A protein face built from helices and a β-strand poses a mixed chemical problem: a binder has to cover nonpolar atoms while leaving charged and polar groups with either a partner or water. The target here was a bacterial GGDEF domain-containing protein, and the binder was a nanobody. Nothing was measured: the structures and all effects on binding came from a structure prediction model and are, presumably, sensible guesses.

Target: MEFSNDGIRDSLTGLMAPSLFYESADRLRSWADRKGESLALIAIDAENCDADQLISVARGMTAELRGGDLLTRIGQQKFALLLLGDRSSAGHVIFRLENTIKPRLSFRSIELDQGESIASALNRLNI

Starting nanobody: ELQLVESGGGLVQAGGSLTVSCAASGDGSKKESMGWSRQAPGKERELVAEIEDDGEDHYADTVKGRFTISRDNAKNTLYLQMNSLKPEDTAMYYCAAMKEEDDIFNVHWGQGTQVTVSG

Folding the sequences together gives this model.
């Protein structure tokens, strides 16, 4: 099991650590900008989940994601998901996650503006 | 506040047809993705159909070819036309919408409408 203290893995969930998420997201943003592709950022709040539930949520979300999607735990009970797609693609993913993941989650999302930094996008979602 | 109210559910015989409707009201003025989910007794909720703001639709394999999703933006109403109904289509049907507020999208659900297919 990897630990988030190495800057690569979150010790609780095994998801990529936030620092690796930021680096990967920046590369994906650059690629998407060159190709004219849209990006969507989804904030996921797992309020009232305990540690075992957070692990289960992380595994369940990972099972529903495509290989290019980026998922990190960005706070104690908060996740960030970056996917290649527009607002409608994000809606489809959210609807699927809500019908698949047992603990109730809250979702908010935005479509990134062209050239927008990941930090700016996270700030728009207040995470 | 966006509110979603489903209607049109009822009892129908296998092979029959039924249309369920979802009226959206409140401050849901931005572009939205909308969809229908269903939950049968003792089962998890499943996504049935989704329609994007440009009119592109998506369906679960179990209903493809039998169900048609559509929306009337002038009336703020989402429809699900269900044909060739089977007993396994029996479920509570829920309307969902993604609402935009200041470029942030939130998902809202209705209370559901019951569809029961007999025979």
């Amino acid at each position: 099991m990897e630990f988030s203290n190495d800057g690569i893995r979150d010790s609780l969930t095994g998801l990529m650590a936030p620092s690796l998420f930021y680096e990967s997201a920046d590369r994906l943003r650059s690629w998407a900008d060159r190709k004219g592709e849209s990006l969507a950022l989804i904030a996921i709040d797992a309020e009232n989940c305990d540690a075992d539930q957070l692990i289960s949520v992380a595994r369940g979300m990972t099972a529903e994601l495509r290989g290019g999607d980026l998922l990190t735990r960005i706070g104690q009970q908060k996740f960030a998901l970056l996917l290649l797609g527009d607002r409608s693609s994000a809606g489809h993913v959210i609807f699927r996650l809500e019908n698949t993941i047992k603990p109730r989650l809250s979702f908010r999302s935005i479509e990134l503006d062209q050239g927008e930094s990941i930090a700016s996008a996270l700030n728009r979602l207040n995470i | 506040e966006l509110q979603l109210v489903e209607s049109g559910g009822g009892l129908v015989q296998a092979g029959g047809s039924l249309t369920v409707s979802c009226a959206a009201s409140g401050d849901g003025s931005k572009k939205e993705s909308m969809g229908w989910s269903r939950q049968a007794p003792g089962k998890e909720r499943e996504l049935v159909a989704e329609i994007e703001d440009d009119g592109e639709d998506h369906y679960a394999d179990t209903v493809k070819g039998r169900f048609t999703i559509s929306r009337d933006n002038a009336k703020n109403t989402l429809y699900l036309q269900m044909n060739s109904l089977k007993p396994e289509d029996t479920a509570m049907y829920y309307c969902a919408a993604m609402k935009e507020e200041d470029d942030i999208f939130n998902v809202h659900w209705g209370q559901g409408t019951q569809v029961t297919v007999s025979g």

Residues are numbered sequentially along each chain, not by an antibody scheme.

The starting nanobody could not be placed reliably on the target, so its residues had no assignable contacts. The first design changed glutamate 50 to tyrosine and aspartate 53 to tyrosine, both in CDR2. Predicted affinity stayed about the same, and trading these acids for aromatic rings left the placement uncertain.

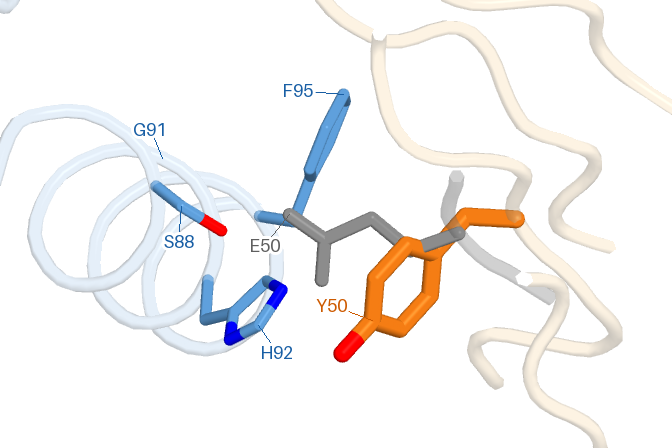
Glutamate 50 to tyrosine, with the old side chain gray, the new one orange, and target Ser88, Gly91, His92 and Phe95 blue. The close-ups each come from a single predicted structure, whose polar contacts are dashed; the text follows the consensus of the predictions, so the two can differ.

Serine 33 to valine in CDR1 was paired with phenylalanine 105 to histidine in CDR3. The calculation had no real preference between this design and the start, and no clear binding mode emerged.

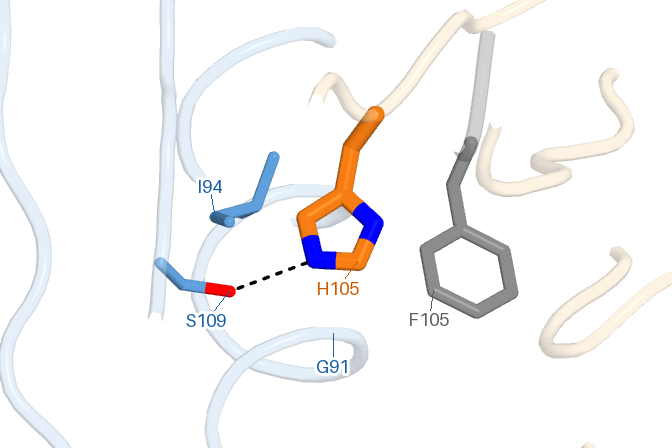
Phenylalanine 105 to histidine near target Gly91, Ile94 and Ser109, with the old binder overlaid on the new pose.

Another design changed glutamate 50 to glutamine and aspartate 53 to tryptophan. Predicted binding was essentially unchanged. Removing these two negative charges again seemed insufficient to define an interface.

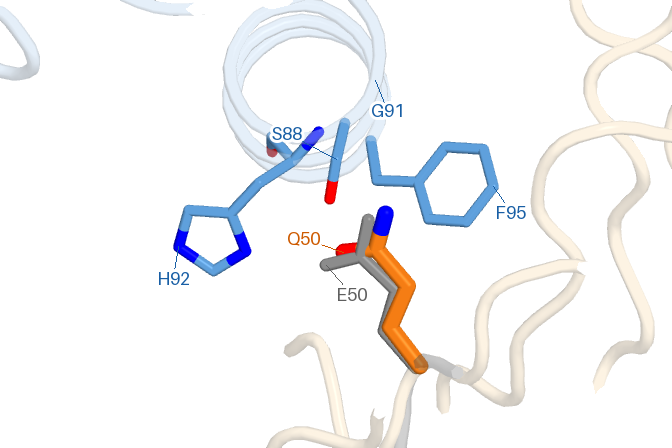
Glutamate 50 to glutamine near target Ser88, Gly91, His92 and Phe95.

In CDR3, aspartate 103 to asparagine came with valine 107 to lysine. Predicted affinity fell below that of the start, with no dependable contacts to explain why.

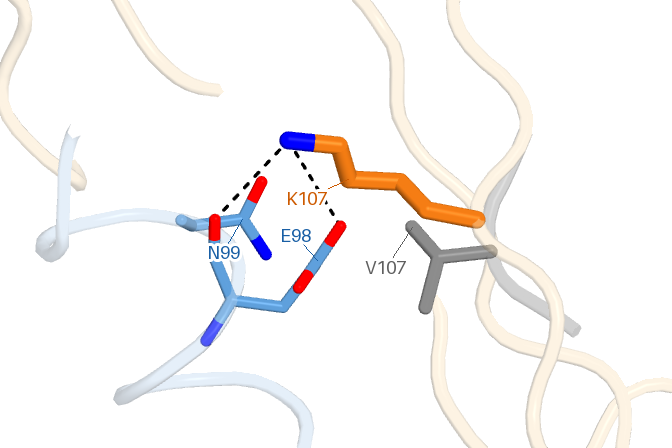
Valine 107 to lysine near target Glu98 and Asn99, with the old binder overlaid on the new pose.

Glycine 35 to aspartate in CDR1 was combined with aspartate 103 to serine. The modelled interaction got weaker. The placement was still unresolved, and the start remained the best design so far.

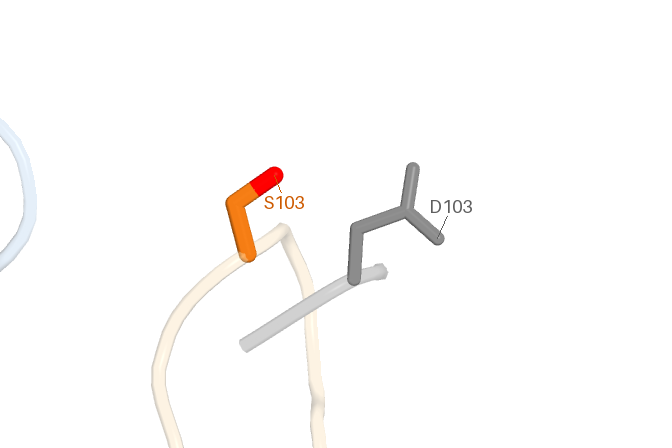
Aspartate 103 to serine, with the binders overlaid and no target residue near enough to draw.

Next came aspartate 103 to isoleucine and phenylalanine 105 to tyrosine. Predicted affinity rose sharply, and both changes were carried forward. The nanobody now sat in a definite position. Its Ile103 lay against target Arg108, Ile110 and Leu125, and its Tyr105 against Gly91, Ile94 and Ser109. Their backbones hydrogen-bonded to those of target Ser109 and Phe107, respectively, suggesting that CDR3 had paired with the strand edge. Isoleucine favors an extended backbone and probably suited those nonpolar neighbors better than aspartate, though either change could have contributed to the gain.

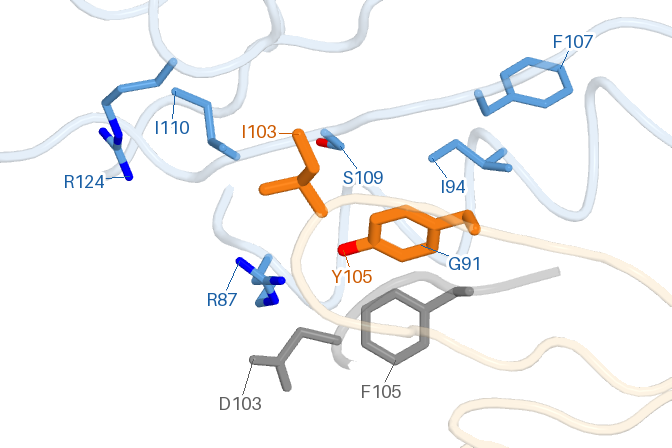
Aspartate 103 to isoleucine and phenylalanine 105 to tyrosine near target Ile94, Phe107, Ser109 and Ile110, with the binders overlaid.

On that background, glycine 35 to alanine was tried with glutamate 100 to aspartate. Gly35 had only grazed target Phe95, while Glu100 had formed a salt bridge with target Arg87. Predicted binding was much weaker, and the defined placement was lost. The shorter acid may have failed to reach Arg87, or the added methyl may have crowded Phe95.

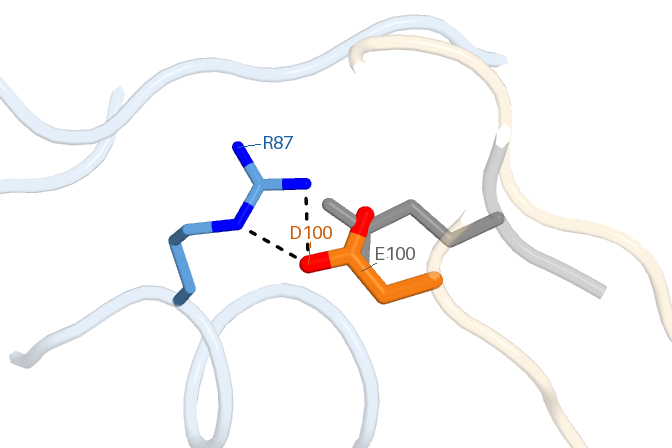
Glutamate 100 to aspartate beside target Arg87.

Isoleucine 103 to glutamate and valine 107 to threonine altered the contact with the target's Ile110 and Leu125 patch and a side chain that had touched target Phe95 and Glu98. The calculation strongly disfavored the pair and gave no trustworthy complex. Both changes brought polar groups to largely nonpolar contacts, where shedding water would probably be costly.

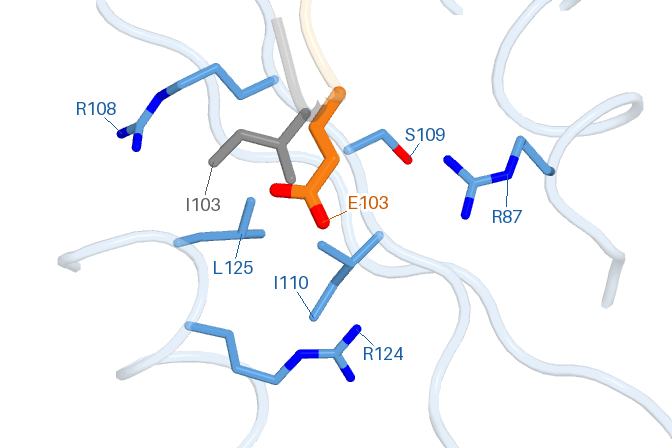
Isoleucine 103 to glutamate near target Arg108, Ile110, Arg124 and Leu125.

Glutamate 100 to tyrosine replaced the partner of target Arg87, while isoleucine 103 to aspartate restored the original residue beside target Ile110. Predicted affinity dropped steeply, and the orientation became uncertain. Losing the salt bridge, the nonpolar packing or both could account for this.

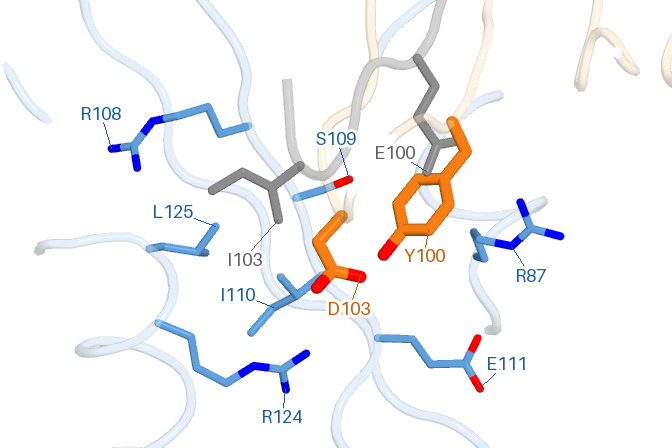
Glutamate 100 to tyrosine and isoleucine 103 to aspartate near target Arg87, Arg108, Ile110 and Leu125.

Isoleucine 103 to aspartate was also paired with aspartate 57 to isoleucine, at a CDR2 position with no consistent target contact. The modelled interaction got far weaker and had no settled geometry. Since Asp57 had apparently contributed little directly, the loss of Ile103 was the likelier cause.

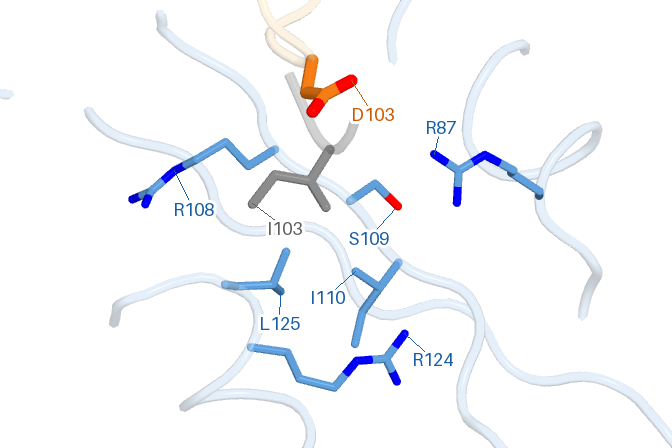
Isoleucine 103 to aspartate, overlaid on the earlier pose, near target Arg108, Ile110 and Leu125.

Methionine 98 to phenylalanine accompanied isoleucine 103 to tyrosine. Met98, in CDR3, had rested on Gly91, Ile94 and Phe95 of the target helix. Predicted affinity was much lower, and no contacts could be assigned. Rigid rings may have fitted poorly at one or both sites.

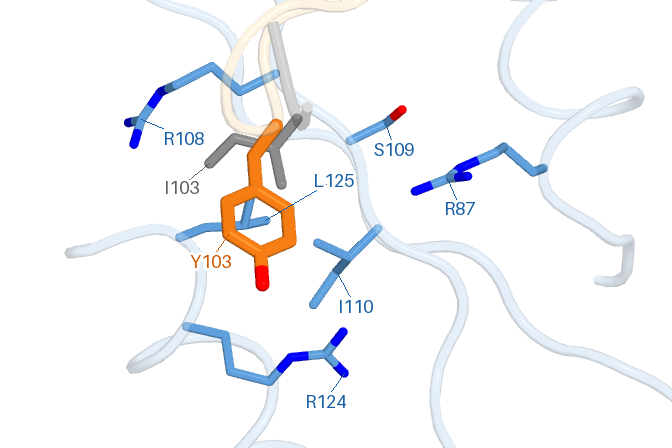
Isoleucine 103 to tyrosine near target Arg87, Arg108, Ile110 and Leu125.

The next design changed serine 33 to isoleucine and glutamate 52 to leucine. Ser33 had made no lasting contact, and Glu52 had hydrogen-bonded to target Ser88. Predicted binding was stronger, making this the best design so far. Ile33 covered target Gly91, His92 and Phe95, Leu52 leaned on His92, and the nanobody's framework Trp109 gained contact with target Glu98. Burying more of the helix face plausibly outweighed the lost hydrogen bond.

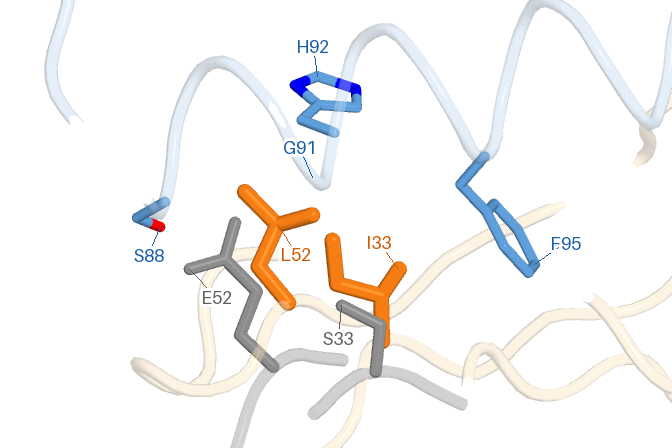
Serine 33 to isoleucine and glutamate 52 to leucine near target Ser88, Gly91, His92 and Phe95.

Isoleucine 33 to valine, at that helix contact, was then combined with isoleucine 104 to phenylalanine, where the old side chain had touched target Arg108. Predicted affinity fell a long way. Phe104 still met Arg108, but Val33 reached only Phe95. Nanobody Trp109 lost target Glu98, although Glu50 gained a salt bridge to target Arg96. Reduced coverage of the helix was a likely cause, but a cost from Phe104 could not be excluded.

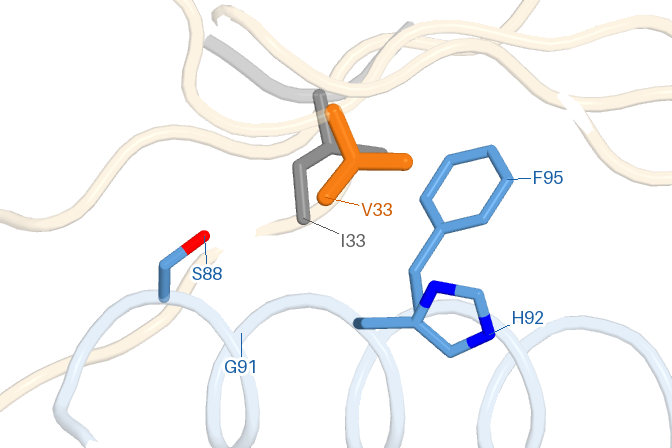
Isoleucine 33 to valine near target Gly91, His92 and Phe95.

Alanine 96 to glutamine and isoleucine 103 to tryptophan changed residues that had touched target Phe95 and the Ile110 patch, respectively. This design was heavily disfavored by the calculation and could not be positioned reliably. Either larger side chain may have exceeded the room available.

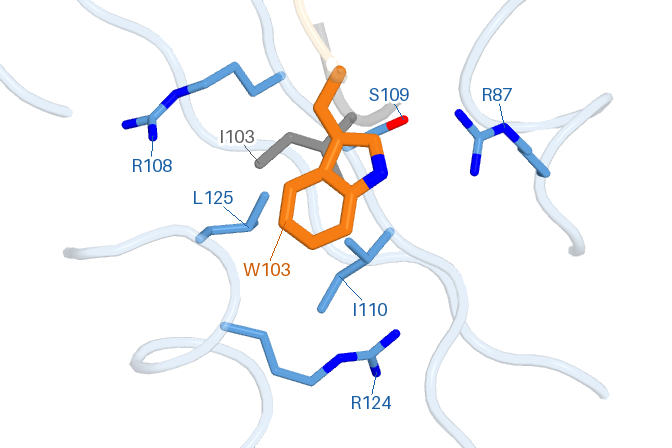
Isoleucine 103 to tryptophan near target Arg108, Ile110, Arg124 and Leu125.

Glutamate 50 to asparagine was tried with isoleucine 103 to tyrosine. Glu50 had hydrogen-bonded to target His92 and lain against both it and Phe95. Predicted binding was far weaker. Asn50 kept the hydrogen bond and the Phe95 contact. Tyr103 kept its backbone bond and touched Ile110, but no longer Arg108 or Leu125. Nanobody Val107 and Trp109 lost target Phe95 and Glu98, respectively, while nanobody Glu44 gained a salt bridge to target Lys102. Backbone pairing apparently could not make up for poorer side-chain fit.

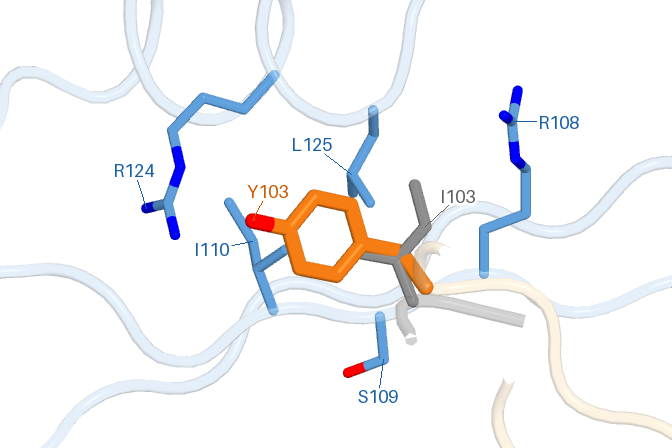
Isoleucine 103 to tyrosine near target Arg108, Ser109, Ile110 and Leu125.

Methionine 98 to leucine came with isoleucine 104 to tryptophan. Met98 had touched target Gly91, Ile94 and Phe95, and Ile104 had touched target Arg108. Predicted affinity was much higher, and both changes were kept. Leu98 touched only Gly91, Trp104 lay against Arg108, and nanobody Trp109 lost target Glu98, so the contacts alone did not explain the gain. The indole may have offered arginine a cation–π partner, or leucine may have fitted with less loss of flexibility than methionine.

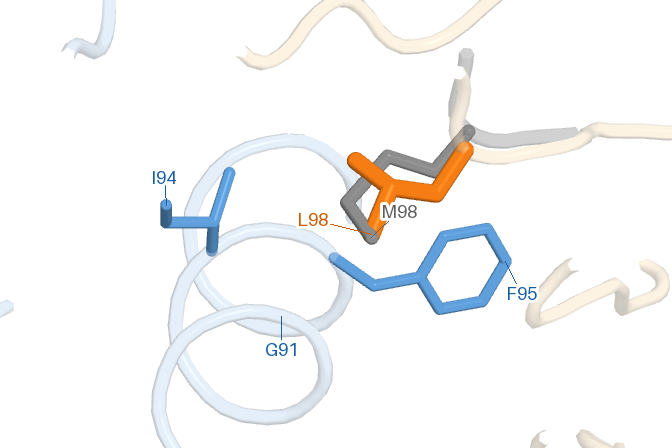
Methionine 98 to leucine near target Gly91, Ile94 and Phe95.

That design was the best overall, with a confidently modelled interface and far stronger predicted binding than the start. It carried Ile33, Leu52, Leu98, Ile103, Trp104 and Tyr105.

Final nanobody: ELQLVESGGGLVQAGGSLTVSCAASGDGSKKEIMGWSRQAPGKERELVAEILDDGEDHYADTVKGRFTISRDNAKNTLYLQMNSLKPEDTAMYYCAALKEEDIWYNVHWGQGTQVTVSG

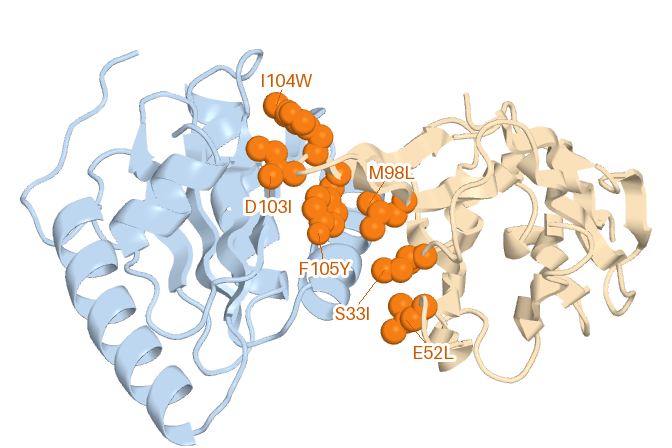
The final complex, with the target pale blue, the nanobody pale orange and the side chains that differ from the start as orange spheres.

Against this target, the predictions favored a CDR3 that paired its backbone with the strand at target Phe107 and Ser109. They favored a branched aliphatic isoleucine at binder position 103, tryptophan at 104 against target Arg108, and tyrosine at 105 between strand and helix. The target helix around Gly91, His92 and Phe95 was best covered by aliphatic binder residues: Ile33, Leu52, Leu98, Val107 and the small Ala96. Polar contacts completed the site, with binder Glu100 meeting target Arg87, Glu50 meeting His92 and Arg96, Asp53 meeting Ser88, and framework Ser37 and Arg45 meeting Asn99 and the Glu98 backbone.

The predictions disfavored designs with an acid or a large ring at binder position 103, despite the arginines nearby. They also disfavored designs that shortened Ile33, replaced Glu100, made position 107 polar or enlarged Gly35 or Ala96. Because every change came paired with another, each preference at a single position remained an inference.